Interviewer: The target is a flavodoxin-like domain-containing protein from an Atribacteria bacterium.

Target sequence: MNTLIVYYSRSGRTRKIANQIGLKIKSDIEEIKDKKNRSGIFGFINSGNEAHLKKTIPIDELEKDPSQYETVIIGTPIWANTLSTPIRSFLKEYQQKLKRVAFFCTSMGSDPKPVFLAMEKLAAQKPITVINITARDIKRMFHLEMVDKFVQDIKQANK

Starting minibinder: QDFFDDDDDFDAFLRRLRRVLRAVENGEPVDEGEFYLFSDATLDQLLEVVDNYEDTGNEDQFFSSAASIIARGSSDAARRLQQ

Predicted structure:
Amino acid sequence: MNTLIVYYSRSGRTRKIANQIGLKIKSDIEEIKDKKNRSGIFGFINSGNEAHLKKTIPIDELEKDPSQYETVIIGTPIWANTLSTPIRSFLKEYQQKLKRVAFFCTSMGSDPKPVFLAMEKLAAQKPITVINITARDIKRMFHLEMVDKFVQDIKQANK
Amino acid sequence: QDFFDDDDDFDAFLRRLRRVLRAVENGEPVDEGEFYLFSDATLDQLLEVVDNYEDTGNEDQFFSSAASIIARGSSDAARRLQQ
């Protein structure tokens, strides 16, 4: 019912999924902004190493206060078998403001379980549900049905 | 379009990286202009990191080694430009 999506996207794939979930569940949406230049080959390598080292970065204060929402959906690309650095920073900073959570990630097909376990630890709670959407799922349009199920599970839990 | 996004195929990324490094060594134009500032030794070190990943499959070692080489190569290039 009262739902916020918080996500980070470097290339737009995570943003696409966040927007599709937001339309289906009628949520507010906030993108975590990151001023670090992450484009190109240097950006890819440096971002992967940063995530591997479990670094955090300063993030701008969110315009939408997560504590005002019953459910916060948190979306991240997978970087080096873990969550992105902007989302790690968000979870560490906003852990105490999250009532209930759900997670989604975007990947090329790597195993999402370590990523969701790391996010669960950082959020200090079990998520309502999780979903990993691969580039292949998007190309074949399977992601639309997967998004529908994800939204339905969240709506059911919030009754 | 950009060279890759955050969920690109890692093998495709490595093939592109190798192609760019070899083009720079051969004096061929690339869009990734930062690589022109690297010495041939730095470029060879990056090629070796790619080769080591293809032998081992160790992504953590790839990211740590490549990031270190890029940082040193960028620092060396910046120092040369100040002179």

Designer: All structures and binding changes here are computed predictions, not laboratory measurements.

Interviewer: The first variant makes Phe63Tyr and Ser64Val in the binder's fourth helix. Phe63 lies against the target's Phe44, Ile45, Gly48, Asn49 and Ala80, while Ser64 grazes Asn49. What happens?

Designer: It ranks better and becomes the working design. Tyr63 keeps those partners, Val64 brushes the target's Asn49 and His52, and the binder's Phe3 and Asp9 gain contacts with target Gly40 and Met108. Tyrosine probably preserves the aromatic fit, but neither mutation can be credited alone.

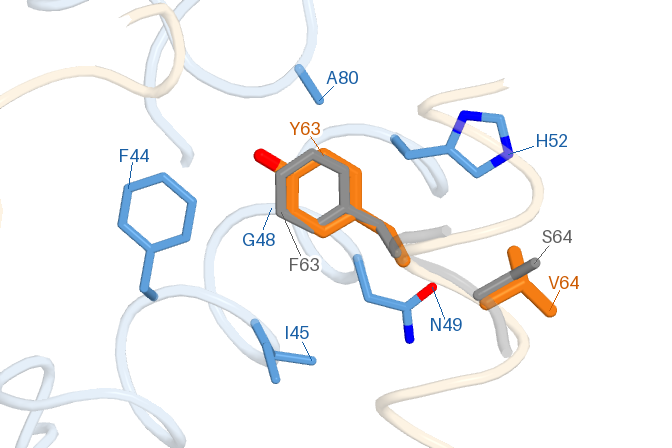
Phe63Tyr and Ser64Val near target Phe44, Ile45, Asn49 and His52, with old side chains gray, new ones orange and target residues blue. Dashes in these pictures mark polar contacts in a single prediction; the text counts only contacts that most of the models share.

Interviewer: What about Asp7Asn with Leu17Ala? Asp7, in the opening loop, skims the target's Ile78 and Trp79, and Leu17, in the first helix, meets its Ile41.

Designer: Computed binding goes down, although Asn7 hydrogen-bonds to the target's Arg10 and touches its Phe44 and Trp79. Ala17 still reaches Ile41. Losing charge or hydrophobic bulk may matter, but the contacts don't settle it.

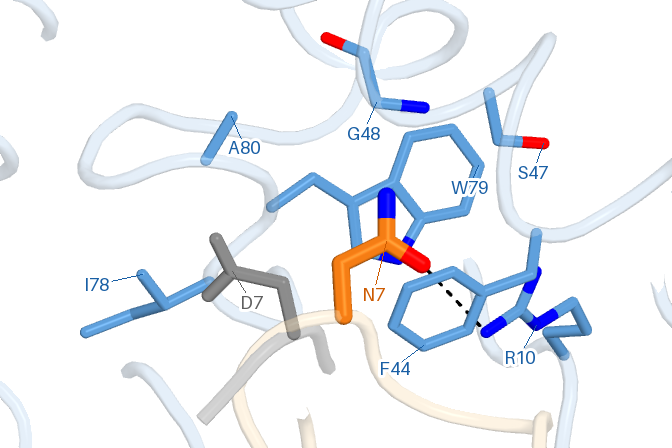
Asp7Asn with target Arg10, Phe44, Ile78 and Trp79.

Interviewer: In the second helix, Glu34 rests on the target's Phe42. How does Glu34Gln fare?

Designer: It is predicted to be helpful and is carried forward. Gln34 stays on Phe42, and the binder's Asp6 picks up target Gly12. A neutral amide may suit that hydrophobic neighbor better than a charge does.

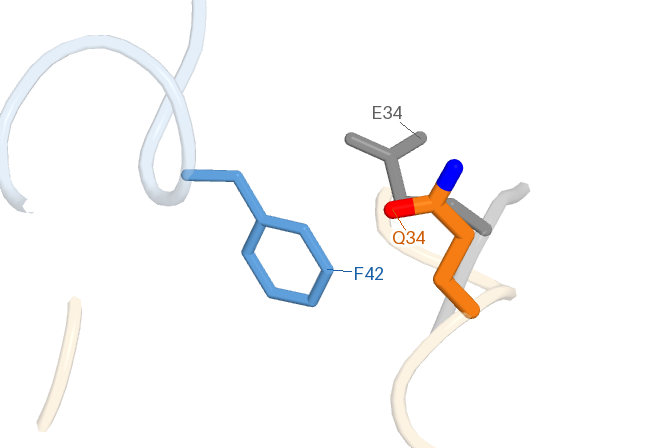
Glu34Gln beside target Phe42.

Interviewer: And Asp5Ser with Asp6His? Asp5 hydrogen-bonds to the target's Arg10 and Ser11 and forms a salt bridge with its Arg13. Asp6 hydrogen-bonds along target Ser9 to Thr14, and to Trp79.

Designer: This variant ranks far worse and cannot be placed reliably on the target. A carboxylate suits a cluster of backbone amides and hydroxyls, so histidine may disrupt that network, though Ser5 could contribute.

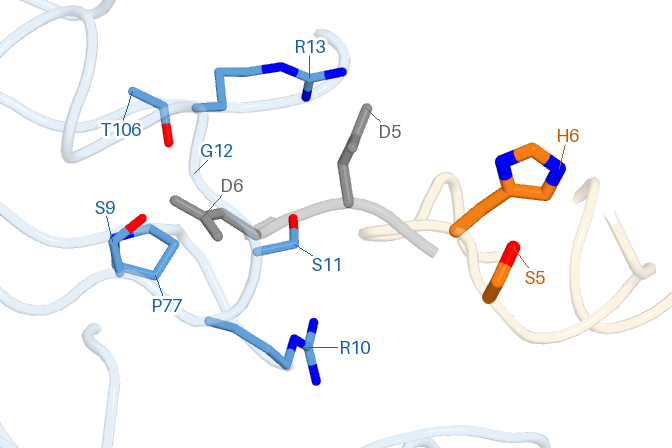
Asp5Ser and Asp6His, overlaid on the earlier pose, with target Ser9 through Arg13.

Interviewer: Ala66, in the fourth helix, touches the target's Ile45. What does Ala66Leu do?

Designer: Computed binding drops sharply, leaving no dependable pose. The space against Ile45 is probably too tight for leucine.

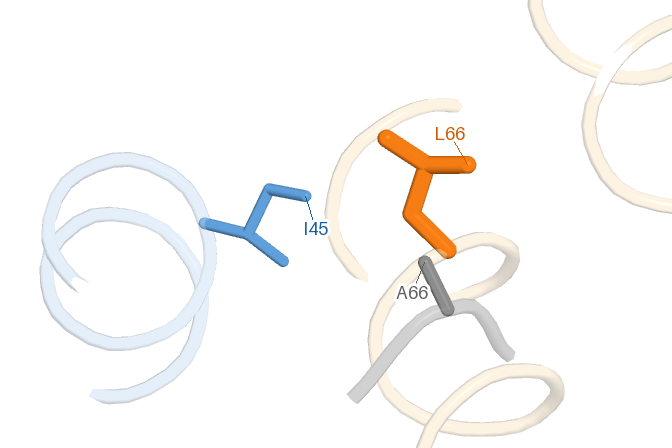
Ala66Leu beside target Ile45.

Interviewer: What about Asp5Ala alone, given that aspartate's bonds to the target's Arg10, Ser11 and Arg13?

Designer: It is a poorer predicted binder. Ala5 keeps only the backbone hydrogen bond to Arg10, and the binder's Asp7 leaves target Pro77. Alanine seems to give up polar contacts without supplying a replacement.

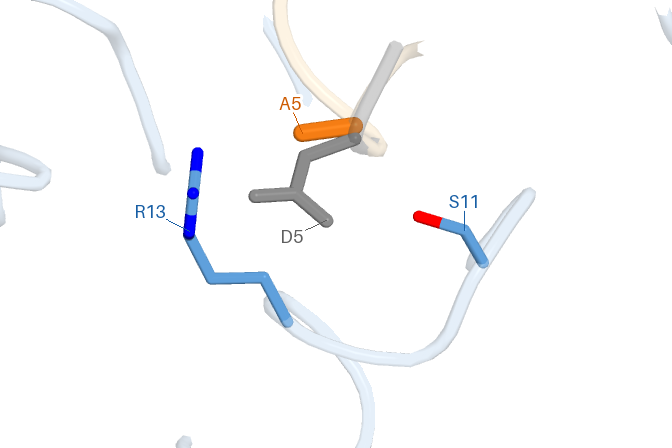
Asp5Ala with target Ser11 and Arg13.

Interviewer: Asp9Glu comes with Ala66Asn. The loop's Asp9 touches the target's Met108, and Ala66 its Ile45. How do they do?

Designer: Together they are predicted to be very harmful, and the binder's placement becomes uncertain. Crowding at position 66 would fit the leucine result, though the effect of Glu9 isn't separated.

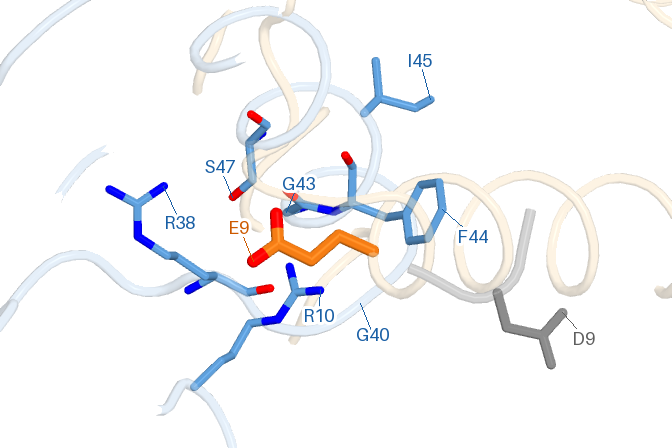
Asp9Glu, overlaid on the earlier pose, with target Arg10, Arg38 and Phe44.

Interviewer: And Asp5Leu with Asp60Gly? Asp5 engages the target's Arg10, Ser11 and Arg13, while Asp60, in the fourth helix, hydrogen-bonds to its His52.

Designer: Computed binding goes up, and both mutations join the working design. Leu5 keeps the backbone bond to Arg10 and now leans on target Phe44. Gly60 hardly reaches His52, and the binder's Glu59 loses a hydrogen bond to target Asn81. Hydrophobic packing that alanine couldn't supply may outweigh the polar losses, but glycine's share is unknown.

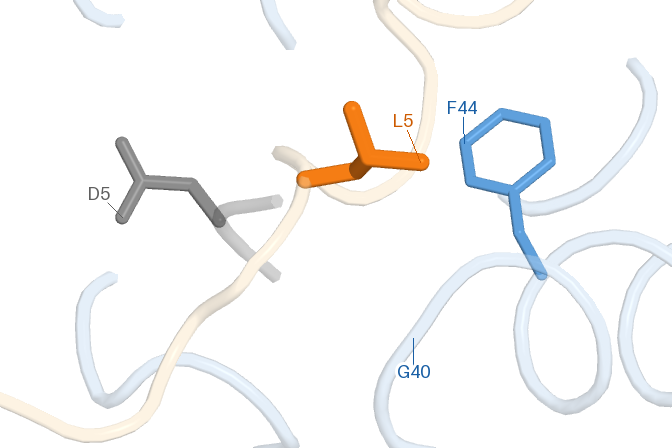
Asp5Leu near target Gly40 and Phe44, with the old binder overlaid on the new pose.

Interviewer: Leu17 sits against the target's Ile41. What comes of Leu17Phe?

Designer: It ranks worse. Phe17 reaches both Ile41 and target Ile45, the binder's Asp7 trades target Pro77 for Met108, and Glu59 regains its bond to Asn81. Despite the added contacts, the rigid ring may fit less comfortably.

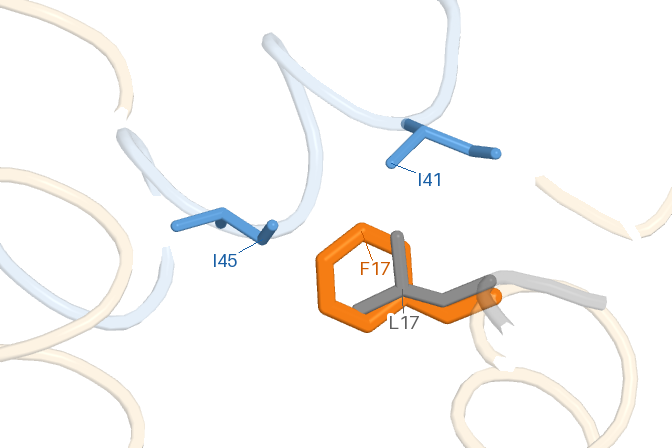
Leu17Phe with target Ile41 and Ile45.

Interviewer: How about Phe10Ile with Ile70Leu? Phe10, in the first helix, just brushes the target's Phe44, and Ile70, in the fourth, meets its Phe42 and Ile45.

Designer: The pair is predicted to be harmful. Ile10 has no consistent target contact, while Leu70 keeps both partners. The binder's Phe62 gains target Ile45, and its Arg16 loses Ile41. Either mutation might shift how the helices pack.

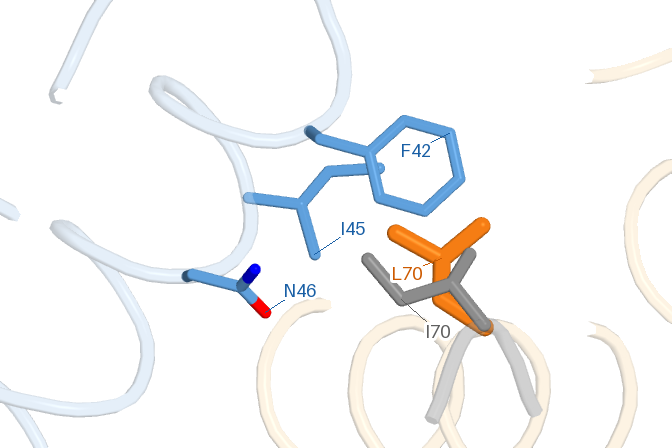
Ile70Leu with target Phe42, Ile45 and Asn46.

Interviewer: Suppose Leu17Phe comes with Phe35Leu. Both original residues touch the target's Ile41, and Phe35, in the second helix, also touches its Phe42.

Designer: That gives a poorer predicted binder than the working design. Phe17 again adds target Ile45, while Leu35 holds only Phe42. Shrinking one side chain around Ile41 apparently doesn't compensate for enlarging another.

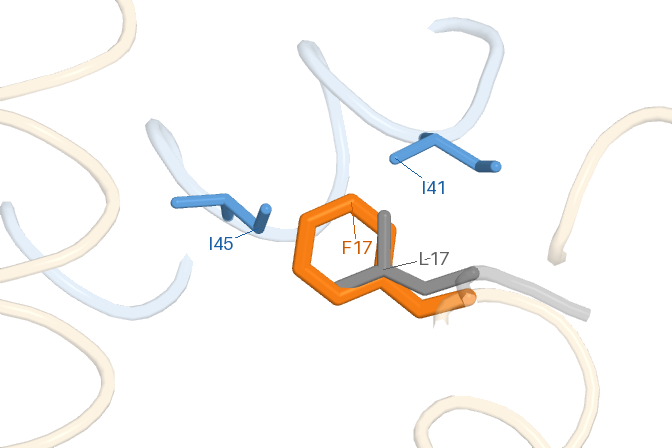
Leu17Phe beside target Ile41 and Ile45.

Interviewer: And Leu17Phe with Ile70Leu, where Leu17 meets the target's Ile41 and Ile70 its Phe42 and Ile45?

Designer: Computed binding falls. Those contacts persist and Phe17 adds Ile45, but the binder's Arg16 loses Ile41 and its Asp7 again swaps partners. Phe17 ranks worse alone, so Leu70 need not be the cause.

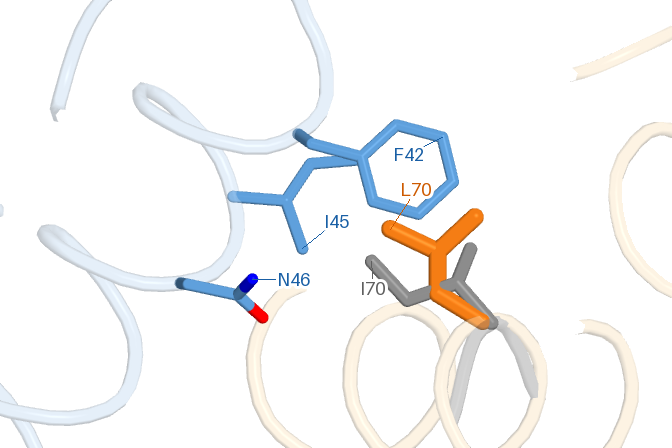
Ile70Leu near target Phe42, Ile45 and Asn46.

Interviewer: What of Glu32Ile with Gln34Arg? Glu32, in a loop, contacts the target's Ile41, and Gln34 its Phe42.

Designer: The variant ranks far worse. Ile32 stays on Ile41, but Arg34 finds no stable partner, and the binder's Asp7 and Arg16 lose target Pro77 and Ile41. A long, charged side chain may be unwelcome beside Phe42, though Ile32 could also matter.

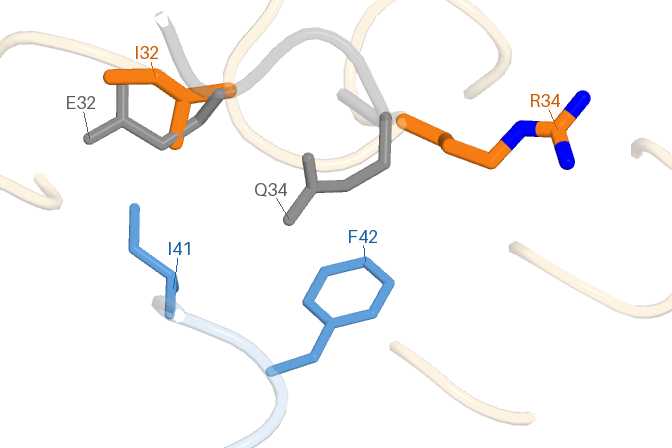
Glu32Ile and Gln34Arg with target Ile41 and Phe42.

Interviewer: Val20, in the first helix, also touches the target's Ile41. What does Val20Thr do?

Designer: It is predicted to be harmless, ranking about the same, and the working design keeps valine. Thr20 retains the contact, probably because its shape is similar, and the binder's Glu32 gains a hydrogen bond to Ile41's backbone.

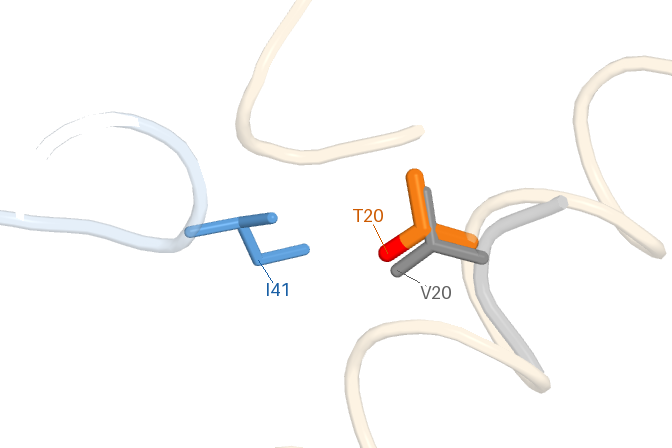
Val20Thr beside target Ile41.

Interviewer: How about Phe13Leu with Leu17Val in that helix? Phe13 spans the target's Ile41, Phe44 and Ile45, and Leu17 shares Ile41.

Designer: It is a much poorer predicted binder, with no trustworthy pose. Shrinking both side chains probably leaves that hydrophobic patch poorly covered.

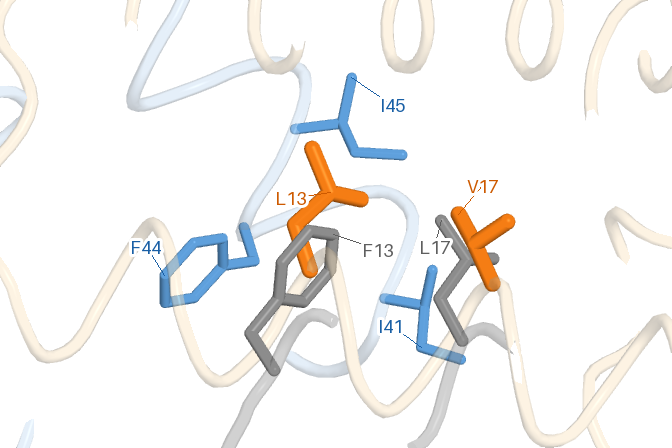
Phe13Leu and Leu17Val, overlaid on the earlier pose, with target Ile41, Phe44 and Ile45.

Interviewer: And Phe13Tyr with Arg16Ile? Phe13 covers that same patch, and nearby Arg16 lies against the target's Ile41.

Designer: Computed binding goes down steeply. Tyr13 keeps the target's Ile41 and Phe44 but loses Ile45, which the binder's Phe62 now touches. Ile16 still meets Ile41. Burying a hydroxyl may be costly, but the two effects aren't separated.

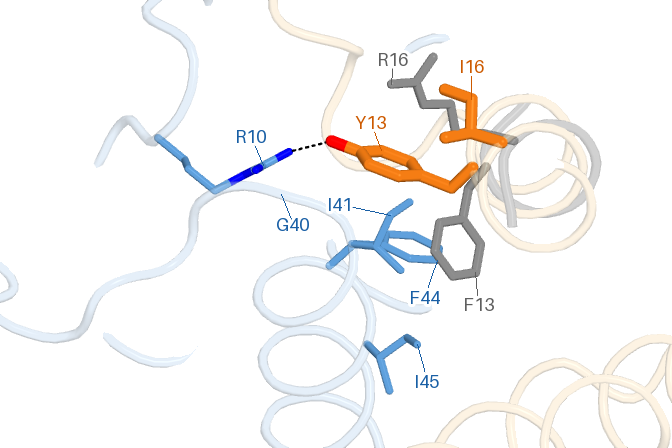
Phe13Tyr and Arg16Ile with target Ile41, Phe44 and Ile45.

Interviewer: Which design is best overall?

Designer: The one carrying Asp5Leu, Glu34Gln, Asp60Gly, Phe63Tyr and Ser64Val. It ranks far better than the start, with a confidently predicted interface.

Its sequence: QDFFLDDDDFDAFLRRLRRVLRAVENGEPVDEGQFYLFSDATLDQLLEVVDNYEDTGNEGQFYVSAASIIARGSSDAARRLQQ

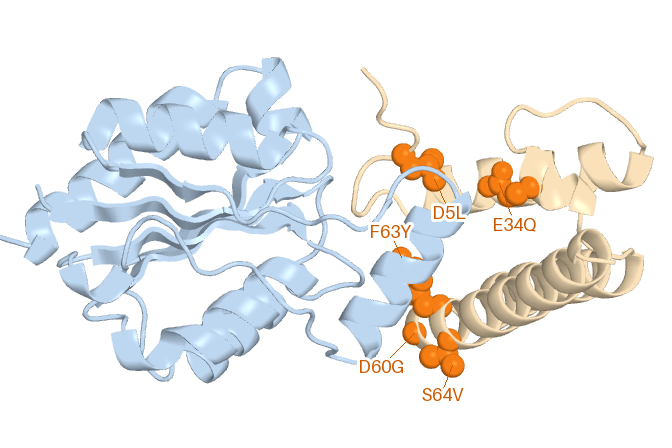
The final complex, with the target pale blue, the binder pale orange and the mutated side chains as orange spheres.

Interviewer: So what does this target want from a binder?

Designer: The predictions favor closely fitted hydrophobic cover for the target's helical Ile41, Phe42, Phe44 and Ile45. On the binder, that means aromatic rings at 4, 13, 35, 38 and 63, aliphatic side chains at 5, 17 and 70, a small alanine at 66 and a neutral glutamine at 34. Position 20 accepts valine or threonine.

They also favor an acidic binder loop. In the final model, Asp6 forms a salt bridge with the target's Arg13 and Asp7 with its Arg10, while Asp8 hydrogen-bonds to its Met108 backbone and Ser110.

Single mutations argue against leucine at 66, phenylalanine at 17 and alanine at 5. Paired mutations suggest, less firmly, keeping Phe13 and Asp6 and avoiding arginine at 34. Extra contacts alone do not ensure better predicted binding.